# Mutating a minibinder against a halobacterial ester cyclase

The target is an ester cyclase from Halobacteria: MSEDSSAEQKELVRELYQTLYEKQSFDVVPEFYASGATRHGGLQGSIEGREALQGYLQGALGGFSDIEITELHCLVEDDIVAYDFEMAMTHSGEMLGIPATGNRFEITNAALFRINDGYVVDEWPRTDMLGLMEGIGAVELPF

The starting binder is: RRRRDDDDDDRRRRRRRDDDEDDEELIRLYKKLKRYRKEFKKIRKRLFADPKWDREEIIEKMNKLQQLQDTAMIQFLAVYFRKRRRRDDDDD

Predicted complex (target, then binder):
């Protein structure tokens, strides 16, 4: 694995978040994901296939605006990229059945990506779902 | 002092019991979700503190933790919206 290959893999993941999350340009999902790519886990279970992934991202991110990604760590080992980041966003549309609150909040996430020939073939996200619920106002506890 | 129909009093008691059970479940699930967030922080520290990590071990742990979190989150949301619907019906 050359340094050029590792740098290219890191840049692919950085461009992925900039384009799909910050810009929400979901029509270019094929530039990042292989046709049979799998996103493992999530509230809806694993997402198999590039078309399903595009629909998932549109639904999952569509209730947020002004998304800002701040990289914390980006590591490469062979064909795996580990990406650790902060995600700031505004709750500007319906999410998980909760109407928009206008809240601005930040969560800390991570993900692992397996990359083959310049395309993501597997994604293992780790989303701070409790932080997300707190940010959209879904946590009303009887304390 | 207000008089009440016995049927109305029974409905109020049943609803209060349902609310108490839902409150207990929400607290339990919230504690679970906090525990999972703490475990995620441990995985992150290990992953990014050691550049020679076991990829398959980390992927397996992230998958398992994500599944546990997702299950608890689905349950939490179900209880949360059940309580909210009950509150909204009372206001009408």
């Amino acid at each position: 694995m050359s340094e050029d290959s590792s740098a290219e893999q890191k840049e692919l993941v950085r461009e992925l978040y900039q384009t799909l999350y910050e810009k929400q340009s979901f029509d270019v999902v094929p530039e990042f994901y292989a046709s049979g790519a799998t996103r493992h886990g999530g509230l809806q279970g694993s997402i198999e296939g590039r078309e399903a992934l595009q629909g998932y991202l549109q639904g999952a991110l569509g209730g947020f605006s002004d998304i800002e990604i701040t990289e914390l760590h980006c590591l490469v080992e062979d064909d795996i990229v580990a990406y650790d980041f902060e995600m700031a966003m505004t709750h500007s549309g319906e999410m998980l059945g909760i109407p928009a609150t206008g809240n601005r909040f930040e969560i800390t996430n991570a993900a692992l990506f397996r990359i083959n020939d310049g395309y993501v073939v597997d994604e293992w996200p780790r989303t701070d779902m409790l932080g997300l619920m707190e940010g959209i106002g879904a946590v009303e506890l009887p304390f | 002092r207000r008089r009440r129909d016995d049927d109305d009093d029974d409905r109020r008691r049943r609803r209060r019991r349902d609310d108490d059970e839902d409150d207990e479940e929400l607290i339990r699930l919230y504690k679970k979700l906090k525990r999972y967030r703490k475990e995620f922080k441990k995985i992150r520290k290990r992953l990014f503190a050691d550049p020679k990590w076991d990829r398959e071990e980390i992927i397996e742990k992230m998958n398992k933790l994500q599944q546990l979190q997702d299950t608890a989150m689905i349950q939490f949301l179900a209880v949360y919206f059940r309580k909210r619907r009950r509150r909204d019906d009372d206001d009408d």

Every structure and every effect on binding described here is predicted by computation, not measured.

## Phe81 to Tyr

If we swap in Phe81 to Tyr, does the binder hold the target any differently? Not really; predicted binding is about the same. In the binder's second helix, Phe81 rests against the target's Gly97 and Ile98. Tyrosine instead hydrogen-bonds to the backbone of the target's Leu96, apparently an even trade. The starting design remains the incumbent, the best so far.

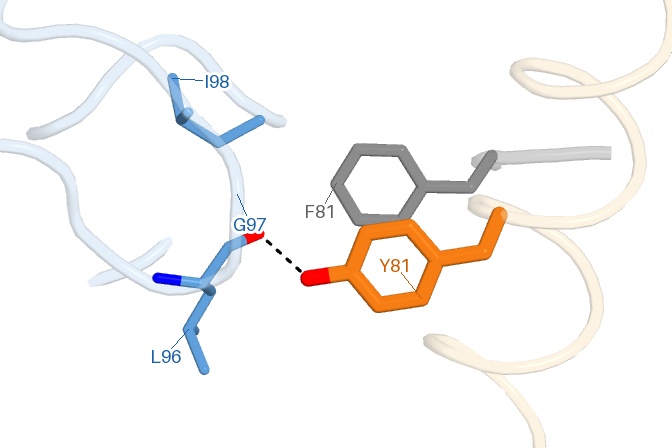
Phe81 to Tyr, with the old side chain gray, the new one orange, and target residues Leu96, Gly97 and Ile98 blue. Throughout, dashed lines are the polar contacts of just the one model drawn; a bond that most other predictions lack is treated as absent in the text.

## Tyr80 to Arg

Is the Tyr80 to Arg variant a stronger binder than the incumbent? Yes, it is predicted to be stronger. Tyr80, in the second helix, lies against the target's Ile98 and Ala138. Arginine gives up Ile98 but keeps Ala138, hydrogen-bonds to the backbone of Gly137 and Ala138, and forms a salt bridge with Glu140. A long, positive hydrogen-bond donor seems to suit this acidic loop. The variant becomes the incumbent.

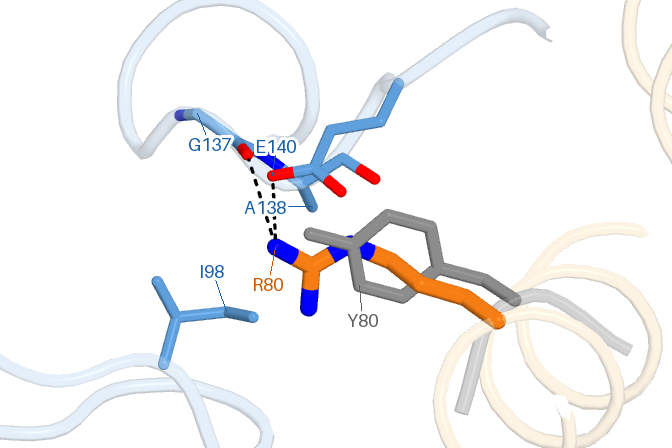
Tyr80 to Arg near target residues Ile98, Gly137, Ala138 and Glu140.

## Arg37 to Lys

Does the Arg37 to Lys variant bind the target more tightly? No, modelled binding is essentially unchanged. From the first helix, Arg37 touches the target's Leu130 and pairs with Glu134. Lysine keeps Leu130 and pairs with Asp128 instead, so either acidic partner seems to serve. The incumbent stays.

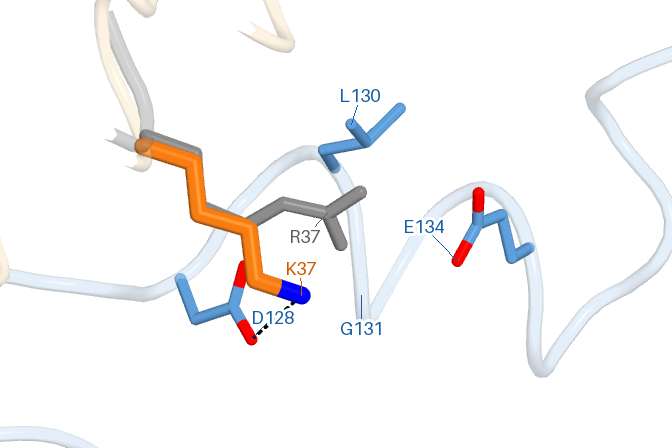
Arg37 to Lys near target residues Asp128, Leu130 and Glu134.

## Asp23 to Ser, Leu33 to Pro, Ile74 to Leu, Leu77 to Arg

Does swapping in these mutations change the binder's hold? Yes, it is predicted to be far weaker, and the variant is dropped. The original residues meet the target's Pro142, Leu130 and Met133, Leu43, and Leu96, respectively; the variant has no reliable placement on the target. Proline may disrupt the first helix, and arginine brings charge to a hydrophobic contact, but neither is tested alone.

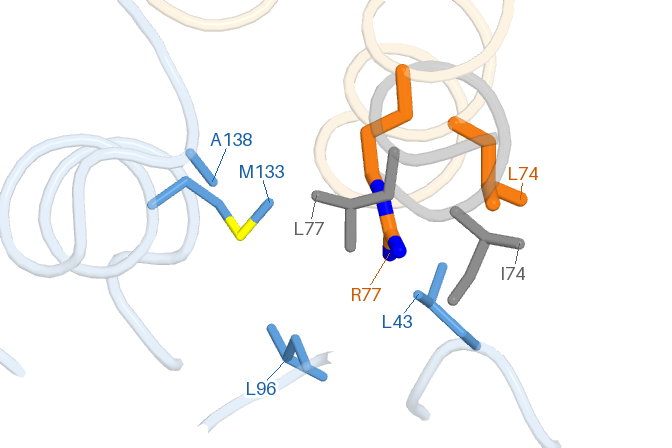
Leu77 to Arg and Ile74 to Leu, with target residues Leu43, Leu96 and Met133.

## Gln67 to Arg

Is the Gln67 to Arg variant a stronger binder? No, it is predicted to be about equivalent. Neither side chain makes lasting contact with the target from this spot on the second helix, so the added charge probably finds no partner. The incumbent stays.

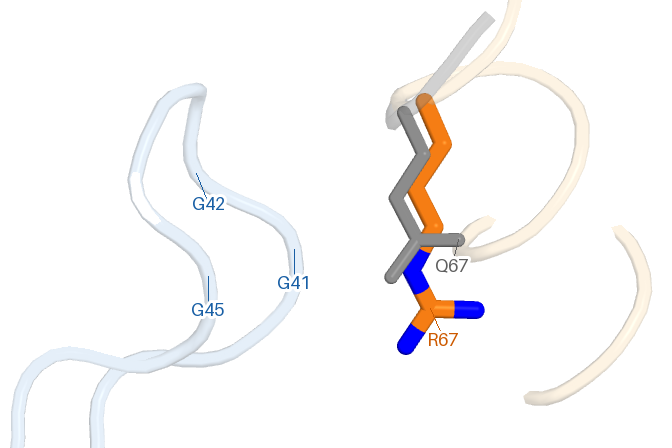
Gln67 to Arg, with target residues Gly41, Gly42 and Gly45.

## Tyr30 to Leu, Phe40 to Lys, Gln66 to Glu, Ile74 to Ala

Does this variant bind more tightly than the incumbent? No, computed binding hardly moves. The smaller Leu30 keeps the target's Leu141 but loses Leu130 and Val139, and Ala74 only grazes Leu43. Lys40 trades contact with the target's Asn109 and Arg126 for a hydrogen bond to Thr127's backbone. Glu66 keeps glutamine's bond to that backbone and adds contact with Arg126. Polar gains may offset lost packing. Nothing carries forward.

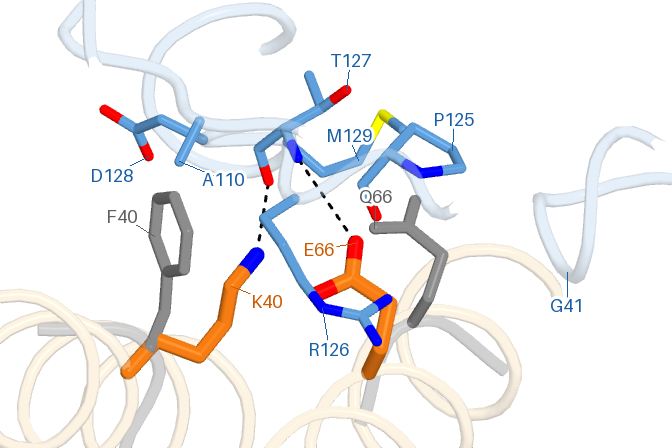
Gln66 to Glu and Phe40 to Lys near target residues Arg126 and Thr127.

## Leu33 to Met, Ile59 to Leu, Gln67 to Trp, Arg80 to Lys

With these swaps, does the binder hold on any differently? Yes, its predicted hold weakens. Met33 and Leu59 keep their predecessors' hydrophobic partners, and Trp67 merely brushes the target's Gly42 and Leu43. Lys80 retains the salt bridge to the target's Glu140 but loses arginine's backbone hydrogen bonds. That loss could contribute, though it is not isolated. The incumbent stays.

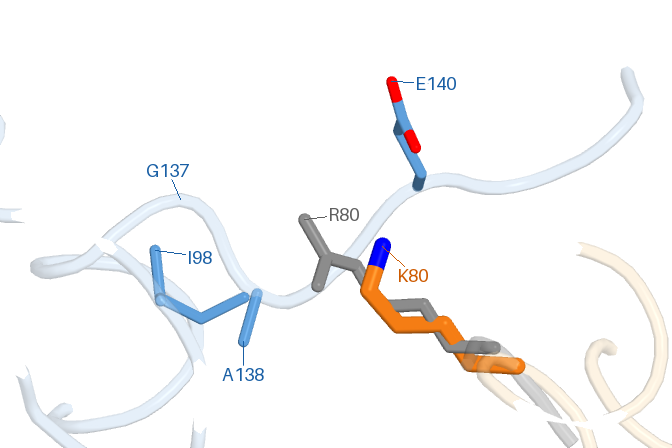
Arg80 to Lys near target residues Gly137, Ala138 and Glu140.

## Phe76 to Leu

Is the Phe76 to Leu variant a stronger binder? No, it is predicted to be much weaker and is discarded. From the second helix, Phe76 sits against the target's Met133, Val139 and Leu141. Leucine holds none of them consistently. Being hydrophobic is apparently not enough here; the patch seems to need the ring's reach and breadth.

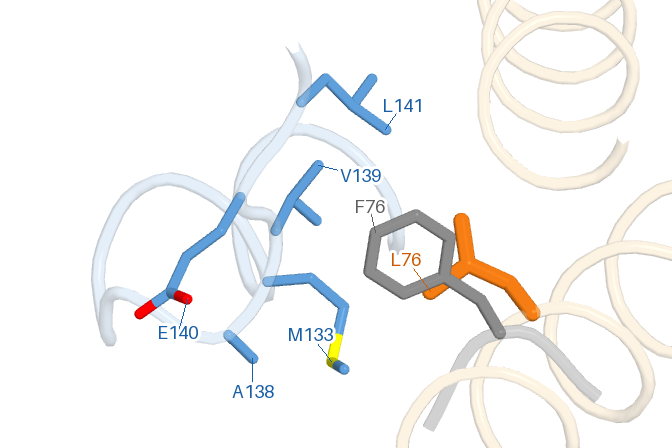
Phe76 to Leu near target residues Met133, Val139 and Leu141.

## Arg37 to Met

Does the Arg37 to Met variant bind more tightly? No, modelled binding is far weaker. Methionine touches the target's Asp128 but loses Leu130 and the salt bridge to Glu134. Since lysine is tolerated, positive charge is probably what this acidic spot requires. The incumbent stays.

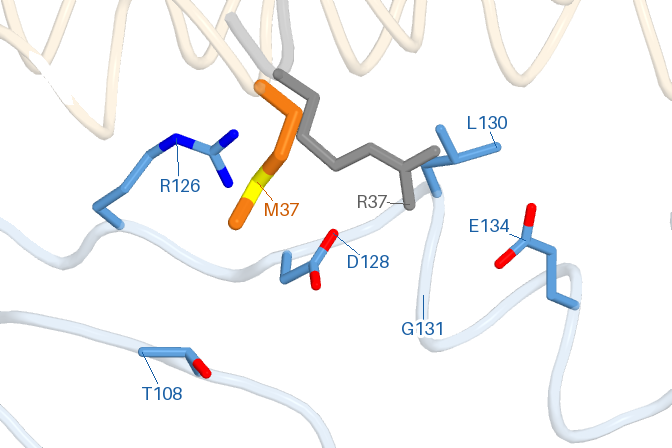
Arg37 to Met near target residues Asp128, Leu130 and Glu134.

## Leu77 to Trp

If we swap in Leu77 to Trp, does the hold change? Yes, it is predicted to loosen greatly. Tryptophan still meets the target's Leu96, but the binder's Phe81 loses Gly97 and Ile98, and its Gln69 loses a hydrogen bond to Met129's backbone. The bulky ring may unsettle the second helix's fit. Leucine stays.

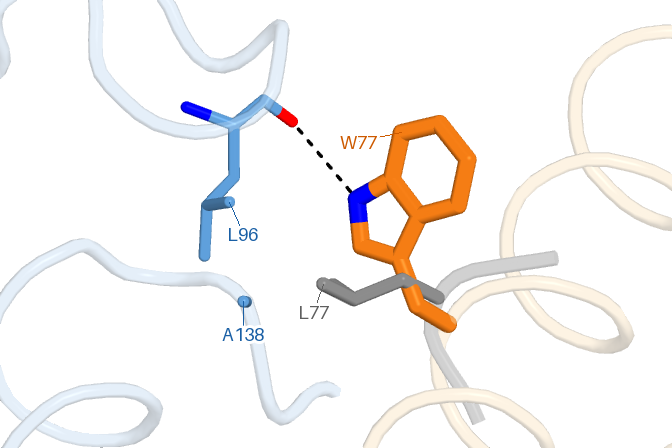
Leu77 to Trp near target residues Leu96 and Ala138.

## Lys34 to Tyr, Met73 to Ser, Phe76 to Tyr, Phe81 to Pro

Is this variant a stronger binder than the incumbent? No, the prediction is about level. Tyr34 keeps contact with the target's Leu130, Ser73 largely withdraws from Met129 and Met133, and Pro81 abandons Gly97 and Ile98. Tyr76 retains the target's Met133 and Val139, exchanging Leu141 for a hydrogen bond to Glu140's backbone, which fits a preference for an aromatic ring here. None is retained.

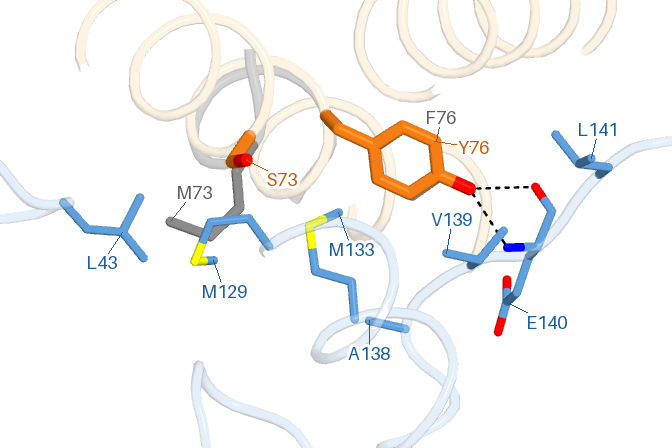
Phe76 to Tyr and Met73 to Ser near target residues Met129, Met133, Val139 and Glu140.

## Ile27 to Leu, Arg37 to Lys, Gln66 to Glu, Met73 to Ala

Does this variant bind the target more tightly? Yes, it is predicted to, and it becomes the incumbent with all four mutations. Glu66 keeps the bond to the backbone of the target's Thr127, adds another to that residue, and forms a salt bridge with Arg126. Lys37 pairs with the target's Asp128 in place of Glu134. Leu27 lets go of the target's Pro142 and Phe143, while Ala73 scarcely reaches Met129 and Met133. Glu66 is a plausible contributor, but it also appears in an earlier, neutral variant, so the credit belongs to the combination.

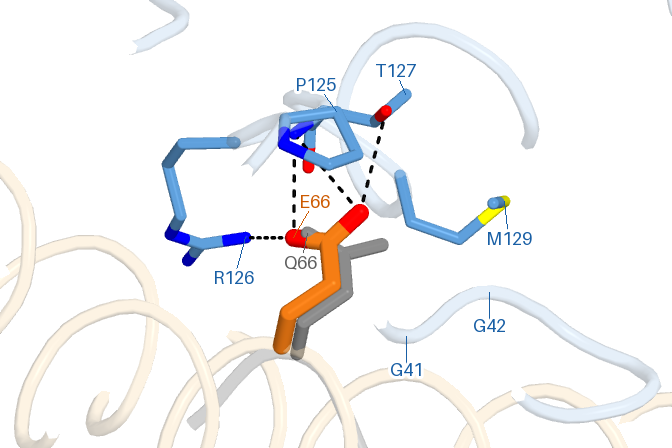
Gln66 to Glu near target residues Arg126 and Thr127.

## Met62 to Phe

Does swapping in Met62 to Phe alter the binder's hold? Not really, according to the prediction. Met62, in the second helix, touches the target's Leu112; phenylalanine also reaches Ala110, Ala111 and Arg126. However, the binder's Leu47, Asn63 and Glu66 each lose some packing, perhaps cancelling the gain. The incumbent stays.

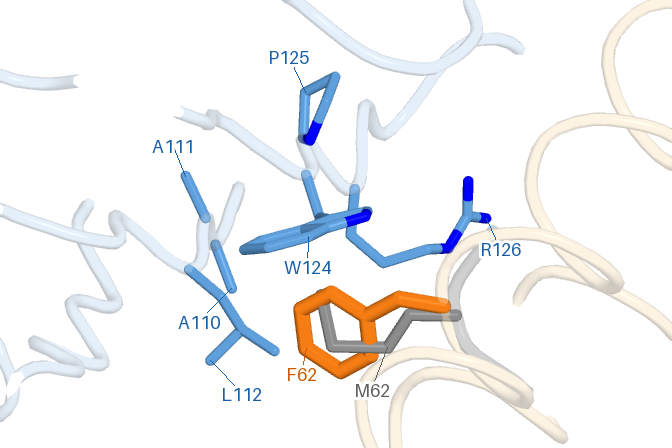
Met62 to Phe near target residues Ala110, Ala111, Leu112 and Arg126.

## Tyr36 to Asp, Arg55 to Ser, Met62 to Asp, Gln69 to Lys

Is this variant a stronger binder? No, it is predicted to be far weaker and is rejected. Asp36 loses a faint contact with the target's Arg126. Ser55 bonds to the target's Glu77 but forfeits salt bridges with Asp78 and Asp79. Asp62 leaves the target's Leu112 to pair with Arg126, and Lys69 loses hydrogen bonds to Arg126 and Met129's backbone. The new polar contacts seem poor compensation, though no single mutation can be blamed.

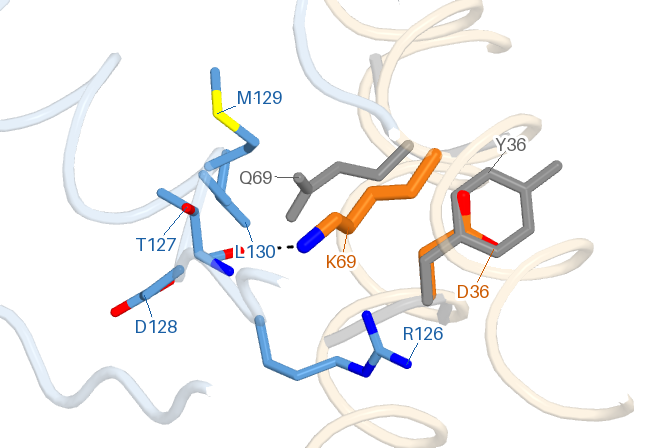
Gln69 to Lys and Tyr36 to Asp, with target residues Arg126, Thr127 and Met129.

## Phe40 to Lys, Arg44 to Ser, Lys52 to Asp, Met62 to Phe

Does this variant bind more tightly? No, computed binding is much the same. Lys40 loses the target's Ala110 but bonds to Thr127's backbone. Ser44 trades a salt bridge with the target's Asp84 for a hydrogen bond to Arg126, which Phe62 also touches. Binder loop position 52 makes no lasting contact either way. These exchanges may balance out, and the incumbent stays.

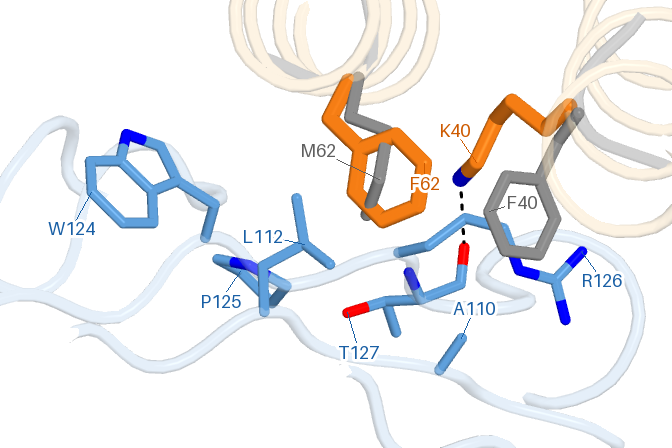
Met62 to Phe and Phe40 to Lys near target residues Ala110, Leu112, Arg126 and Thr127.

## Arg17 to Trp

If we swap in Arg17 to Trp, is the hold any different? Not really; it is predicted to stay as before. This first-helix position lies away from the target, so even a large change in chemistry probably has little to act on. Arginine stays.

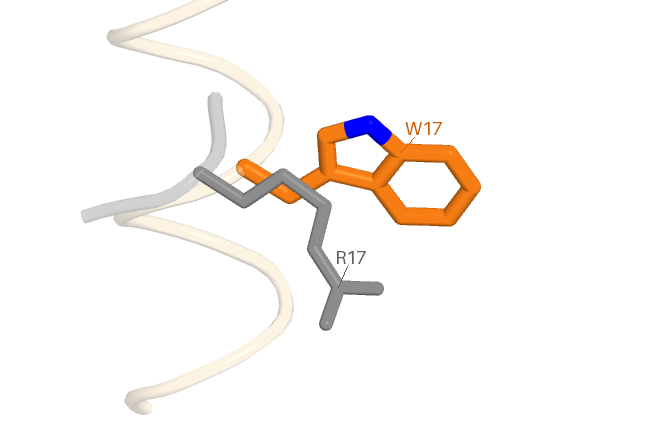
Arg17 to Trp, with no target residue near enough to draw.

## Leu47 to Met, Glu66 to Asp, Ile74 to Leu, Arg80 to Lys

Is this variant a stronger binder than the incumbent? No, it is modelled as roughly equivalent and is not kept. Met47 adds the target's Leu112 to its Ala82 contact, and Leu74 keeps Leu43. The shorter Asp66 leaves the target's Arg126 and Thr127 for Gly42's backbone, while Lys80 again keeps its salt bridge without the backbone bonds. The contacts do not explain why these losses cost so little.

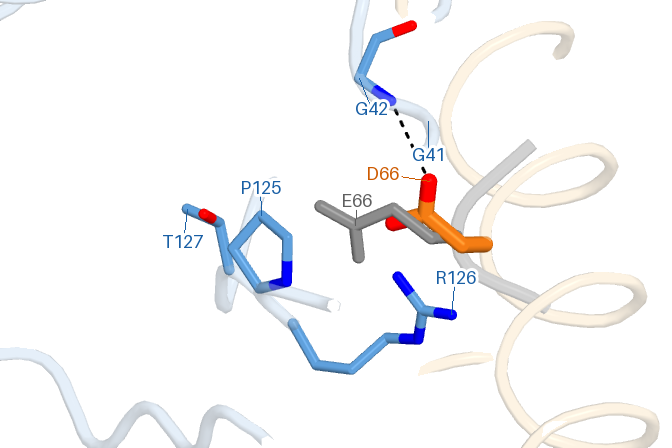
Glu66 to Asp near target residues Gly42, Arg126 and Thr127.

## Phe76 to Lys

Does the Phe76 to Lys variant bind more tightly? No, predicted binding is weaker. Lysine loses the target's Met133, Val139 and Leu141, and the binder shifts position. Like leucine, it seems unable to replace a ring on this hydrophobic patch. The incumbent stays.

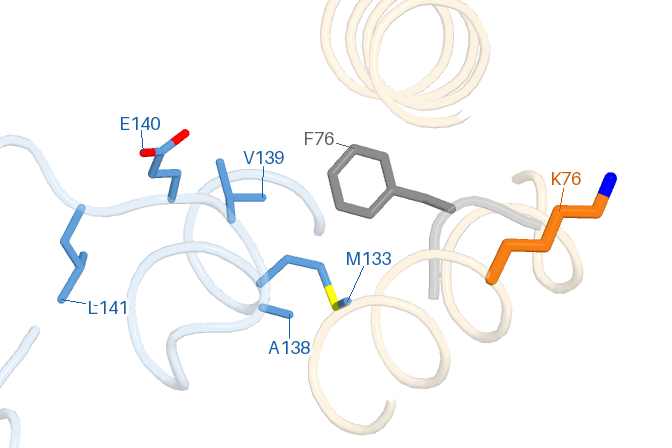
Phe76 to Lys near target residues Met133, Val139 and Leu141.

## The resulting binder

The best design carries Ile27 to Leu, Arg37 to Lys, Gln66 to Glu, Met73 to Ala and Tyr80 to Arg. Its interface is confidently modelled, and it is predicted to bind far better than the start.

Its sequence is: RRRRDDDDDDRRRRRRRDDDEDDEELLRLYKKLKRYKKEFKKIRKRLFADPKWDREEIIEKMNKLEQLQDTAAIQFLAVRFRKRRRRDDDDD

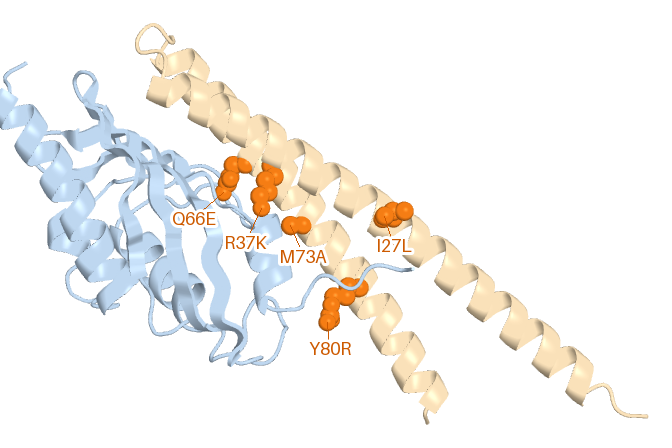
The final complex, with the target pale blue, the binder pale orange, and side chains that differ from the start as orange spheres.

## What this target wants

The predictions favor hydrophobic packing supported by well-placed charges. The clearest preferences are an aromatic ring at binder position 76 against the target's Met133, Val139 and Leu141; leucine at 77 beside the target's Leu96; arginine or lysine at 37 near the target's Asp128 and Glu134; and arginine at 80 by the target's Glu140, with lysine tolerated in one combination.

Less directly, they support the binder's Glu66 and Gln69 along the target's Arg126 to Met129, and its Arg55 beside the target's Asp78 and Asp79. The binder's Leu33, Phe48 and Ile59 add packing, though none is tested alone. Binder positions 17, 62, 67 and 81 accept some change without predicted gain.

The predictions argue against leucine or lysine at binder position 76, removing the charge at 37, tryptophan at 77 and, more tentatively, proline within the first helix.